# Variants of a minibinder against a Burkholderiales cupin

The target was a cupin from Burkholderiales.

Target sequence: MALDHLLPGQTQALVPEGPLPTEFESRALFKGEDLEVMLLLMPEGRRMLDHRVDGEITMQCIKGCVDVISHALGEPDPRPKARLTEGELMYLQRGEPHQLLAVVGSVVLLTIALRKN

Starting binder sequence: DAEVITAILWFLLRAAPDDPEAAEIYHAIKRMSPEEREEMAELYKKYGKGVLGAPNLEKALLRAIKEAFKEFRKRNGQ

Here is the predicted structure of the unmutated complex.
């Protein structure tokens, strides 16, 4: 996979024309000064393991359906499993752990706020 | 441990614009056989123990990946 970022003003379709890849694929769309945007191309049944990001994040389901488990910092238990379907967006605060499971083949758009302290 | 490799590649792709070594490791992992990827995943789990408590998680994760890759190369390419 090439590390070709979008240039300012360029456009790119988020949903591939053909079938999704057979393996889970991540693509970087760009990483600017304040924002980073990525796509997750998730075949059915594939998981993104529990992780967290040092920045606010949005996850938008562009195609398909993913289940998200997330955890508010300082809380003993994770939030209830949330189902994110096409057209829906989830917001997470800086550092909140989360994991995703593709219920069907899915495309997820991630936007990450790159913050300086 | 295809899930672990997916997580490593995702993180490296994020780090690559600012870290040439991360980009090199990303491409190296893309070339690995399934058996090599399994070894890399196991090494990452070893060197990544305790990173959840780190004050700078992303820096700690990157360091763990680099240490795992260094050990991988030692075992396979010395």

All structures and changes in binding were computed, and none was checked by experiment.

## Helix 4 and the loop before it

Design 1 made the replacement L57→Y in the binder's helix 4 and ranked better than the start. Leucine had rested against the target's R52 alone, whereas tyrosine reached H51 as well. The binder's loop residue L52 also settled against both. The larger aromatic ring probably offered a better surface for the flat histidine and arginine groups. This design became the running best.

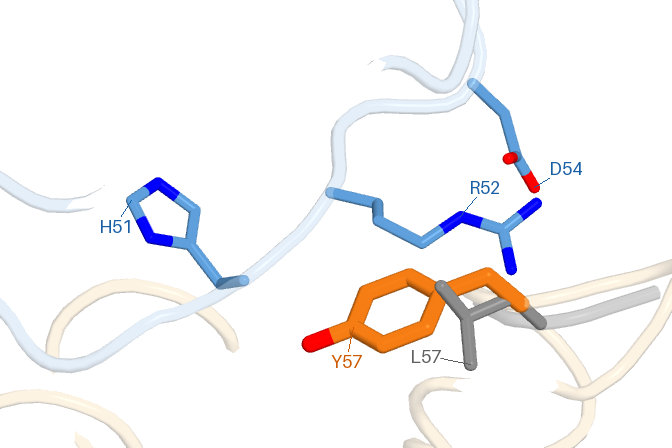
L57→Y beside target H51, R52 and D54, with the old side chain in gray, the new one in orange and target residues in blue. Each close-up shows one of several predicted models, with close polar atoms joined by dashes; the text follows the consensus of the predictions, so the two can differ.

Design 2 added N56→Y in the adjoining loop, and predicted affinity was essentially unchanged. Asparagine had only grazed the target's D54, and tyrosine did no more. The added bulk found no new partner, so the running best kept N56.

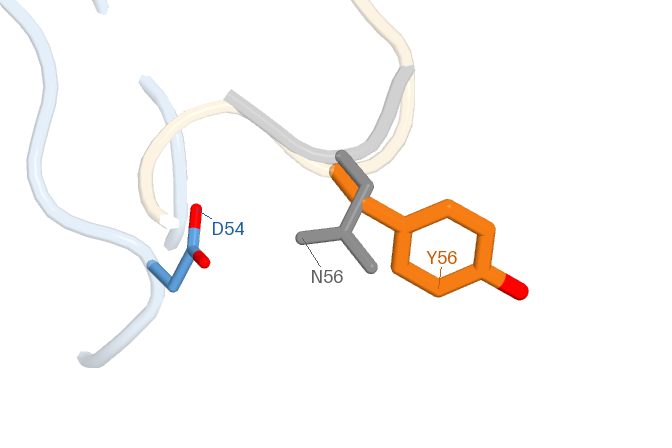
N56→Y beside target D54.

Design 3, with K74→E further along helix 4, ranked about level with the running best. Neither side chain held a lasting contact with the target, which probably explains why even a charge reversal mattered little. The replacement was not carried forward.

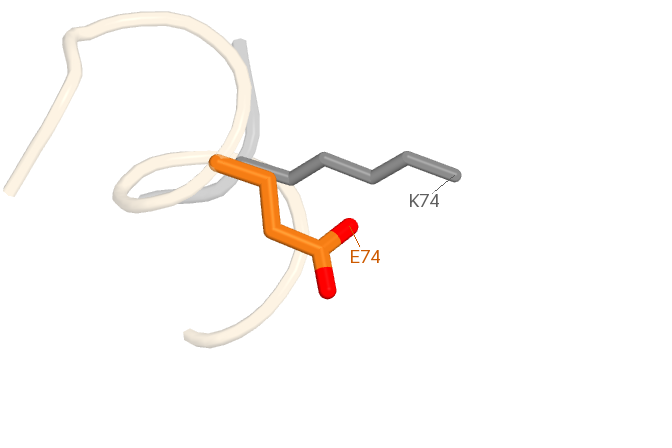
K74→E, with no target residue near enough to be drawn.

## Helix 1 and the target's strands

Design 4 carried E3→L in helix 1 and underperformed the running best in silico. Glutamate had lain against the target's R47 and L49 and formed a salt bridge with R47. Leucine touched the same residues but could not pair with the positive charge, and the binder's Y57 also lost contact with target H51. The charge pair appeared to supply something that packing alone did not. E3 stayed.

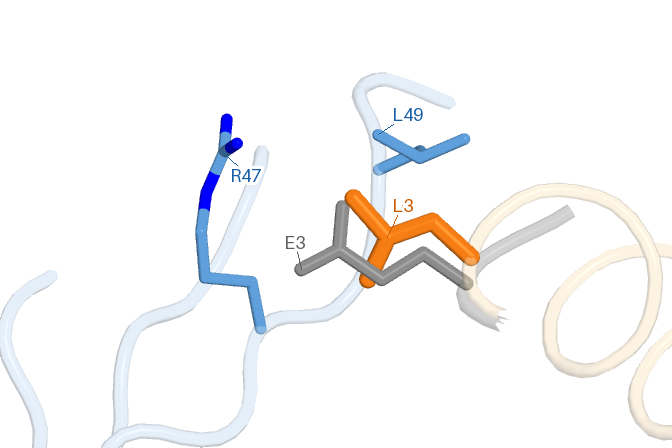
E3→L beside target R47 and L49.

Design 5 placed A7→Y one turn further along and ranked about the same as the running best. Alanine had scarcely reached the target's M48, while tyrosine lay against both M48 and H51. However, the binder's Y57 lost its own contact with H51, so the gain and the loss may have cancelled. The running best was unchanged.

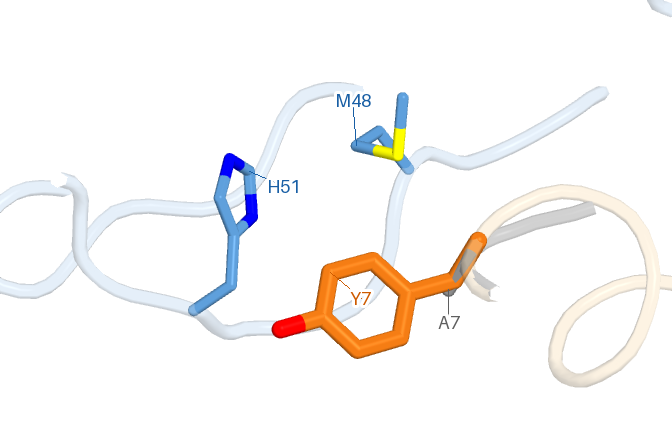
A7→Y beside target M48 and H51.

For design 6, with L13→A in helix 1, predicted affinity was far lower than for the running best. Leucine had covered S26, R27, A28 and M38 on the target's strands. The alanine variant could not be placed reliably on the target, so its contacts were unknown. A methyl group was probably too small to fill the same space. L13 was retained.

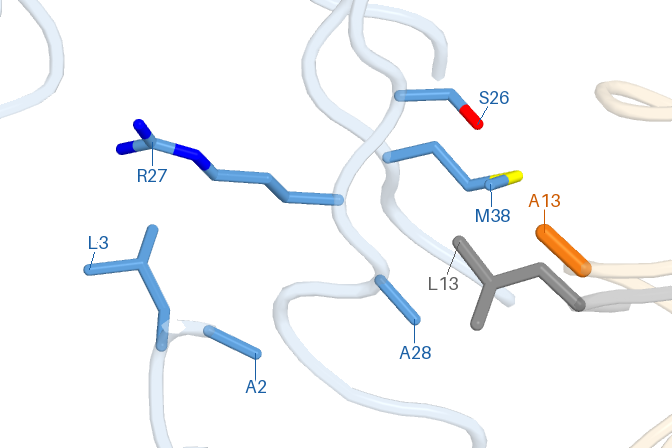
L13→A with target A2, L3, S26, R27, A28 and M38.

## Positions on helices 4 and 2

Design 7 introduced Y57→Q in helix 4 and ranked far worse than the running best. Glutamine still touched the target's R52 but not H51. The binder's L52 lost both its contact with H51 and its backbone hydrogen bond to R52, and a new contact between binder Y26 and target A2 did not compensate. This suggested that position 57 helped seat the neighbouring loop, a job poorly suited to a flexible polar side chain. Y57 stayed.

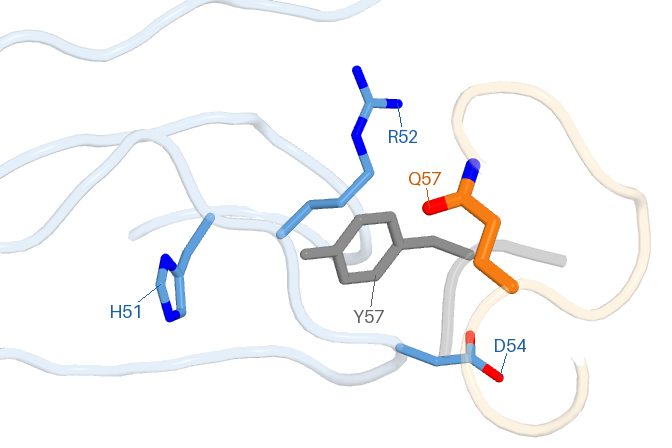
Y57→Q beside target H51, R52 and D54.

Design 8, with Y57→E, underperformed the running best by a wide margin in silico. Glutamate might have paired with the target's R52, but it made no persistent target contact. Binder L52 again lost its contact with H51 and its hydrogen bond to R52, and binder W10 came away from target S26. The site seemed to favor a broad, mostly nonpolar surface, and the target's nearby D54 may also have repelled the acid. The replacement was dropped.

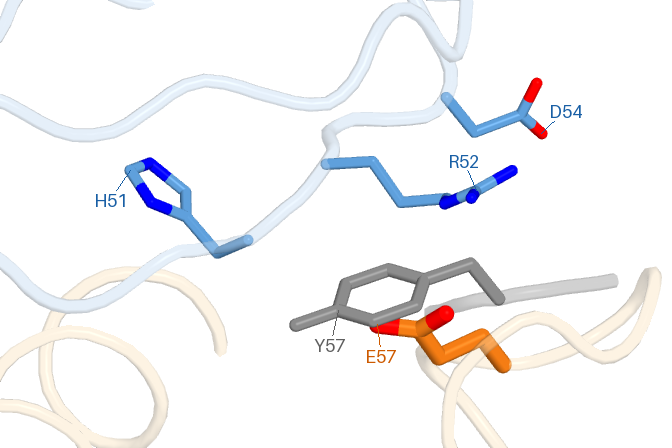
Y57→E beside target H51, R52 and D54.

In design 9, H27→M in helix 2 left predicted affinity about where it was. Histidine had had no stable partner in the running best, whereas methionine touched the target's M1. Chain ends are often mobile, so a contact there may have been worth little. H27 was kept.

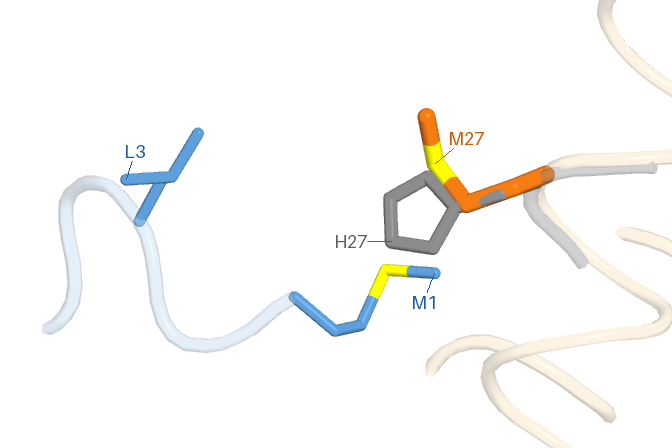
H27→M beside target M1 and L3.

## The face of helix 1 and neighbouring helix 2

Design 10 made the replacement L13→E in helix 1 and ranked far worse than the running best. Glutamate kept leucine's contacts with the target's R27, A28 and M38, reached its L3, and formed hydrogen bonds to S26 and the backbone of A28. Burying a charge means stripping away its water, and these bonds probably did not repay that cost. Together with the alanine result, this suggested that the position needed both bulk and nonpolar character. L13 stayed.

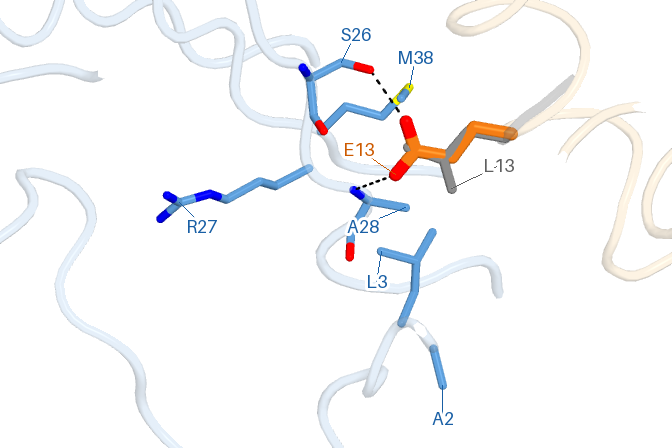
L13→E with target A2, L3, S26, R27, A28 and M38.

With R14→V at the next position, design 11 had far lower predicted affinity than the running best. Arginine had stretched across the target's E36, M38 and I112, with a salt bridge to E36 and a backbone hydrogen bond to K31. No dependable bound arrangement emerged for the valine variant. Valine is short, uncharged and a poor helix former, and any of these traits could have contributed. R14 was retained.

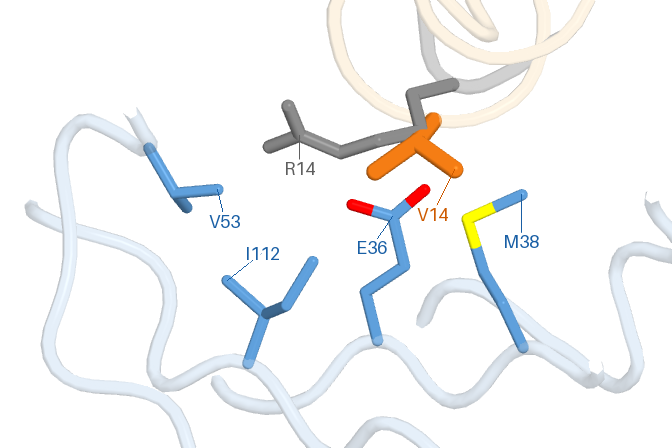
R14→V laid onto the earlier design's pose, with target E36, M38, V53 and I112.

Design 12 carried W10→F in helix 1 and outperformed the running best in silico. Tryptophan had contacted the target's S26, M38, M48, H51 and L110. Phenylalanine gave up H51, kept the others and gained L40. The smaller ring, which lacks tryptophan's polar NH, probably fitted this largely hydrophobic patch more snugly. The design became the running best, carrying F10 and Y57.

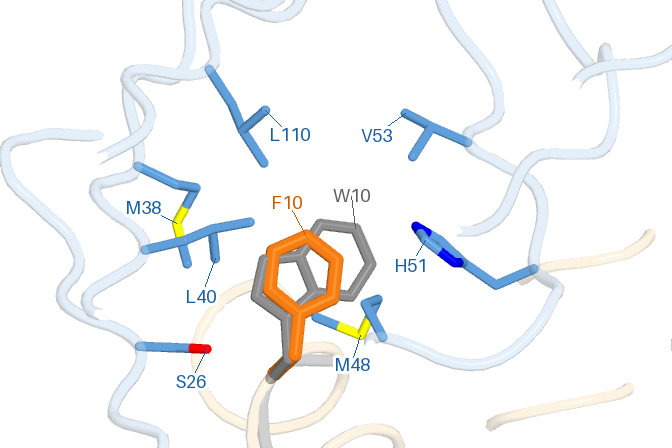
W10→F among target S26, M38, L40, M48, H51, V53 and L110.

Design 13 added R14→L and ranked far worse than the new running best. Leucine remained against the target's E36 and M38 but lost the salt bridge, the contact with I112 and the backbone hydrogen bond to K31. Binder Y26 picked up target A2 without rescuing the design. Since leucine forms helices readily, the missing charge and reach were likelier causes than a disturbed helix. R14 stayed.

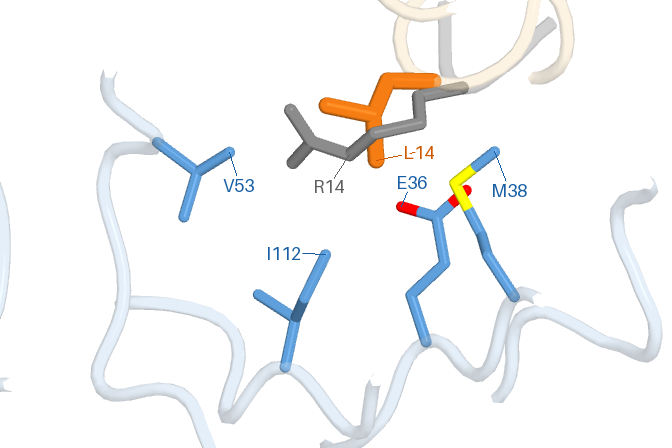
R14→L beside target E36, M38, V53 and I112.

Design 14 introduced A7→L in helix 1, and predicted affinity was higher than for the running best. Where alanine had only brushed the target's M48, leucine sat against M48 and H51, and the binder's F11 also came into contact with H51. Leucine seemed to fill a gap without costing Y57 its contact, as tyrosine had done. That comparison was imperfect, because tyrosine had been tried alongside W10 and leucine alongside F10. L7 joined F10 and Y57 in the running best.

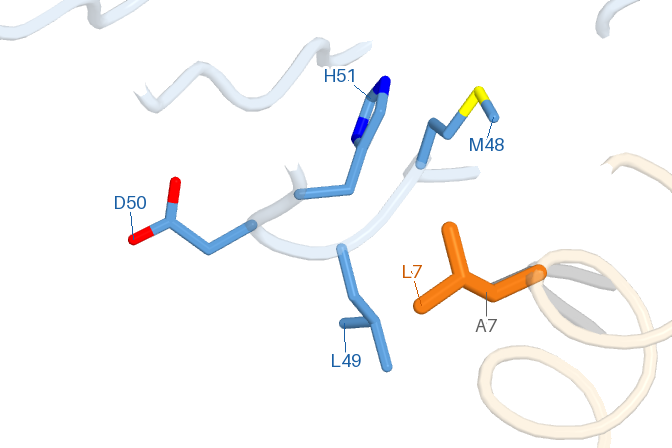
A7→L beside target M48, L49, D50 and H51.

Design 15, with R14→Y, underperformed this running best in silico. Tyrosine covered the target's E36, M38 and I112 and added V53, but the salt bridge and the backbone hydrogen bond to K31 disappeared. Elsewhere, binder T6 gained a hydrogen bond to target R46, while binder L7 lost M48. Broader packing apparently could not stand in for arginine's polar interactions, and the replacement was dropped.

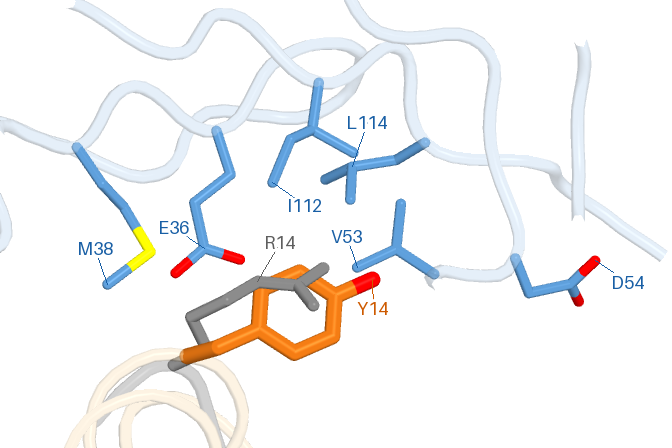
R14→Y among target E36, M38, V53, D54, I112 and L114.

Design 16 put R14→Q at the same site and ranked worse than the running best. Glutamine preserved the backbone hydrogen bond to the target's K31 and the contacts with E36 and M38. It lacked the salt bridge and fell short of I112, and binder F11 lost target H51. Every replacement tried here had removed the positive charge and ranked worse, which pointed to the pairing with E36. R14 was kept.

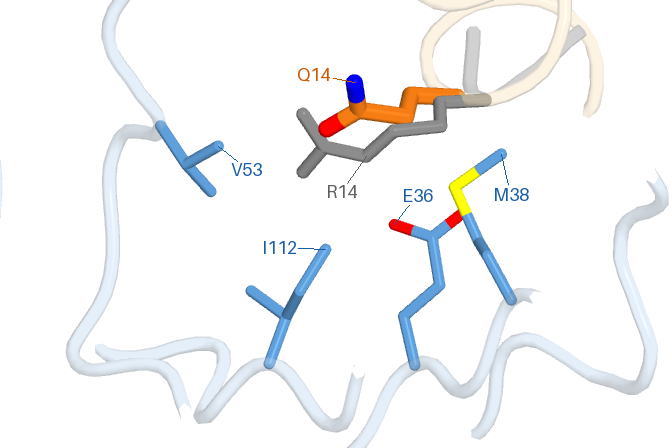
R14→Q beside target E36, M38, V53 and I112.

Design 17 carried I25→T in helix 2 and performed on a par with the running best in silico. Neither isoleucine nor threonine engaged the target consistently, so the change in size and polarity probably had little bearing on the interface. I25 stayed.

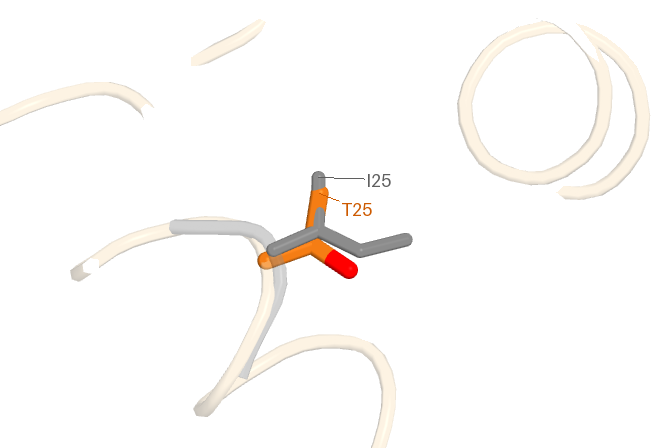
I25→T, with no target residue near enough to be drawn.

## The whole interface

The overall best was design 14, which combined A7→L, W10→F and L57→Y. It ranked far better than the start, and its interface was predicted with confidence.

Final binder sequence: DAEVITLILFFLLRAAPDDPEAAEIYHAIKRMSPEEREEMAELYKKYGKGVLGAPNYEKALLRAIKEAFKEFRKRNGQ

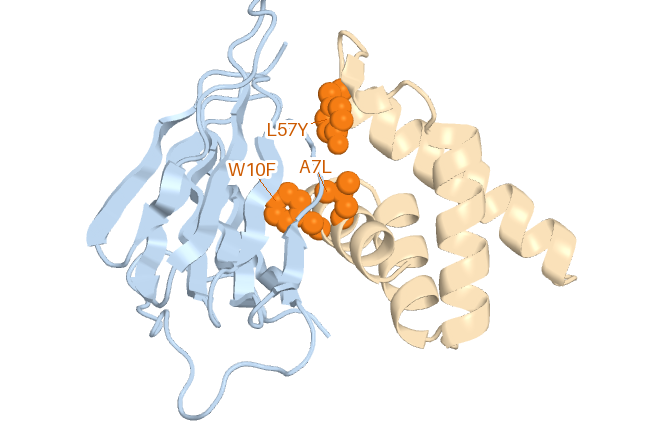
The final complex, with the target in pale blue, the binder in pale orange and side chains that differ from the start as orange spheres.

The predictions favored a binder whose helix 1 laid well-fitted nonpolar side chains on the target's strands. These were leucine at position 7 against M48 and H51, phenylalanine at 10 among M38, L40, M48 and L110, and leucine at 13 over S26 to A28. Charge pairs flanked this core, joining binder E3 to target R47 and binder R14 to target E36. On helix 4, tyrosine was preferred at 57, where it and the binder's L52 met the target's H51 and R52.

The predictions disfavored removing either flanking charge, shrinking L13 or making it acidic, and putting glutamine or glutamate at 57. The replacements tried at binder positions 25, 27, 56 and 74, on or beyond the rim of the interface, made little difference. Added contacts did not by themselves raise predicted affinity, and the favored side chains were those whose size and charge suited the target surface they faced.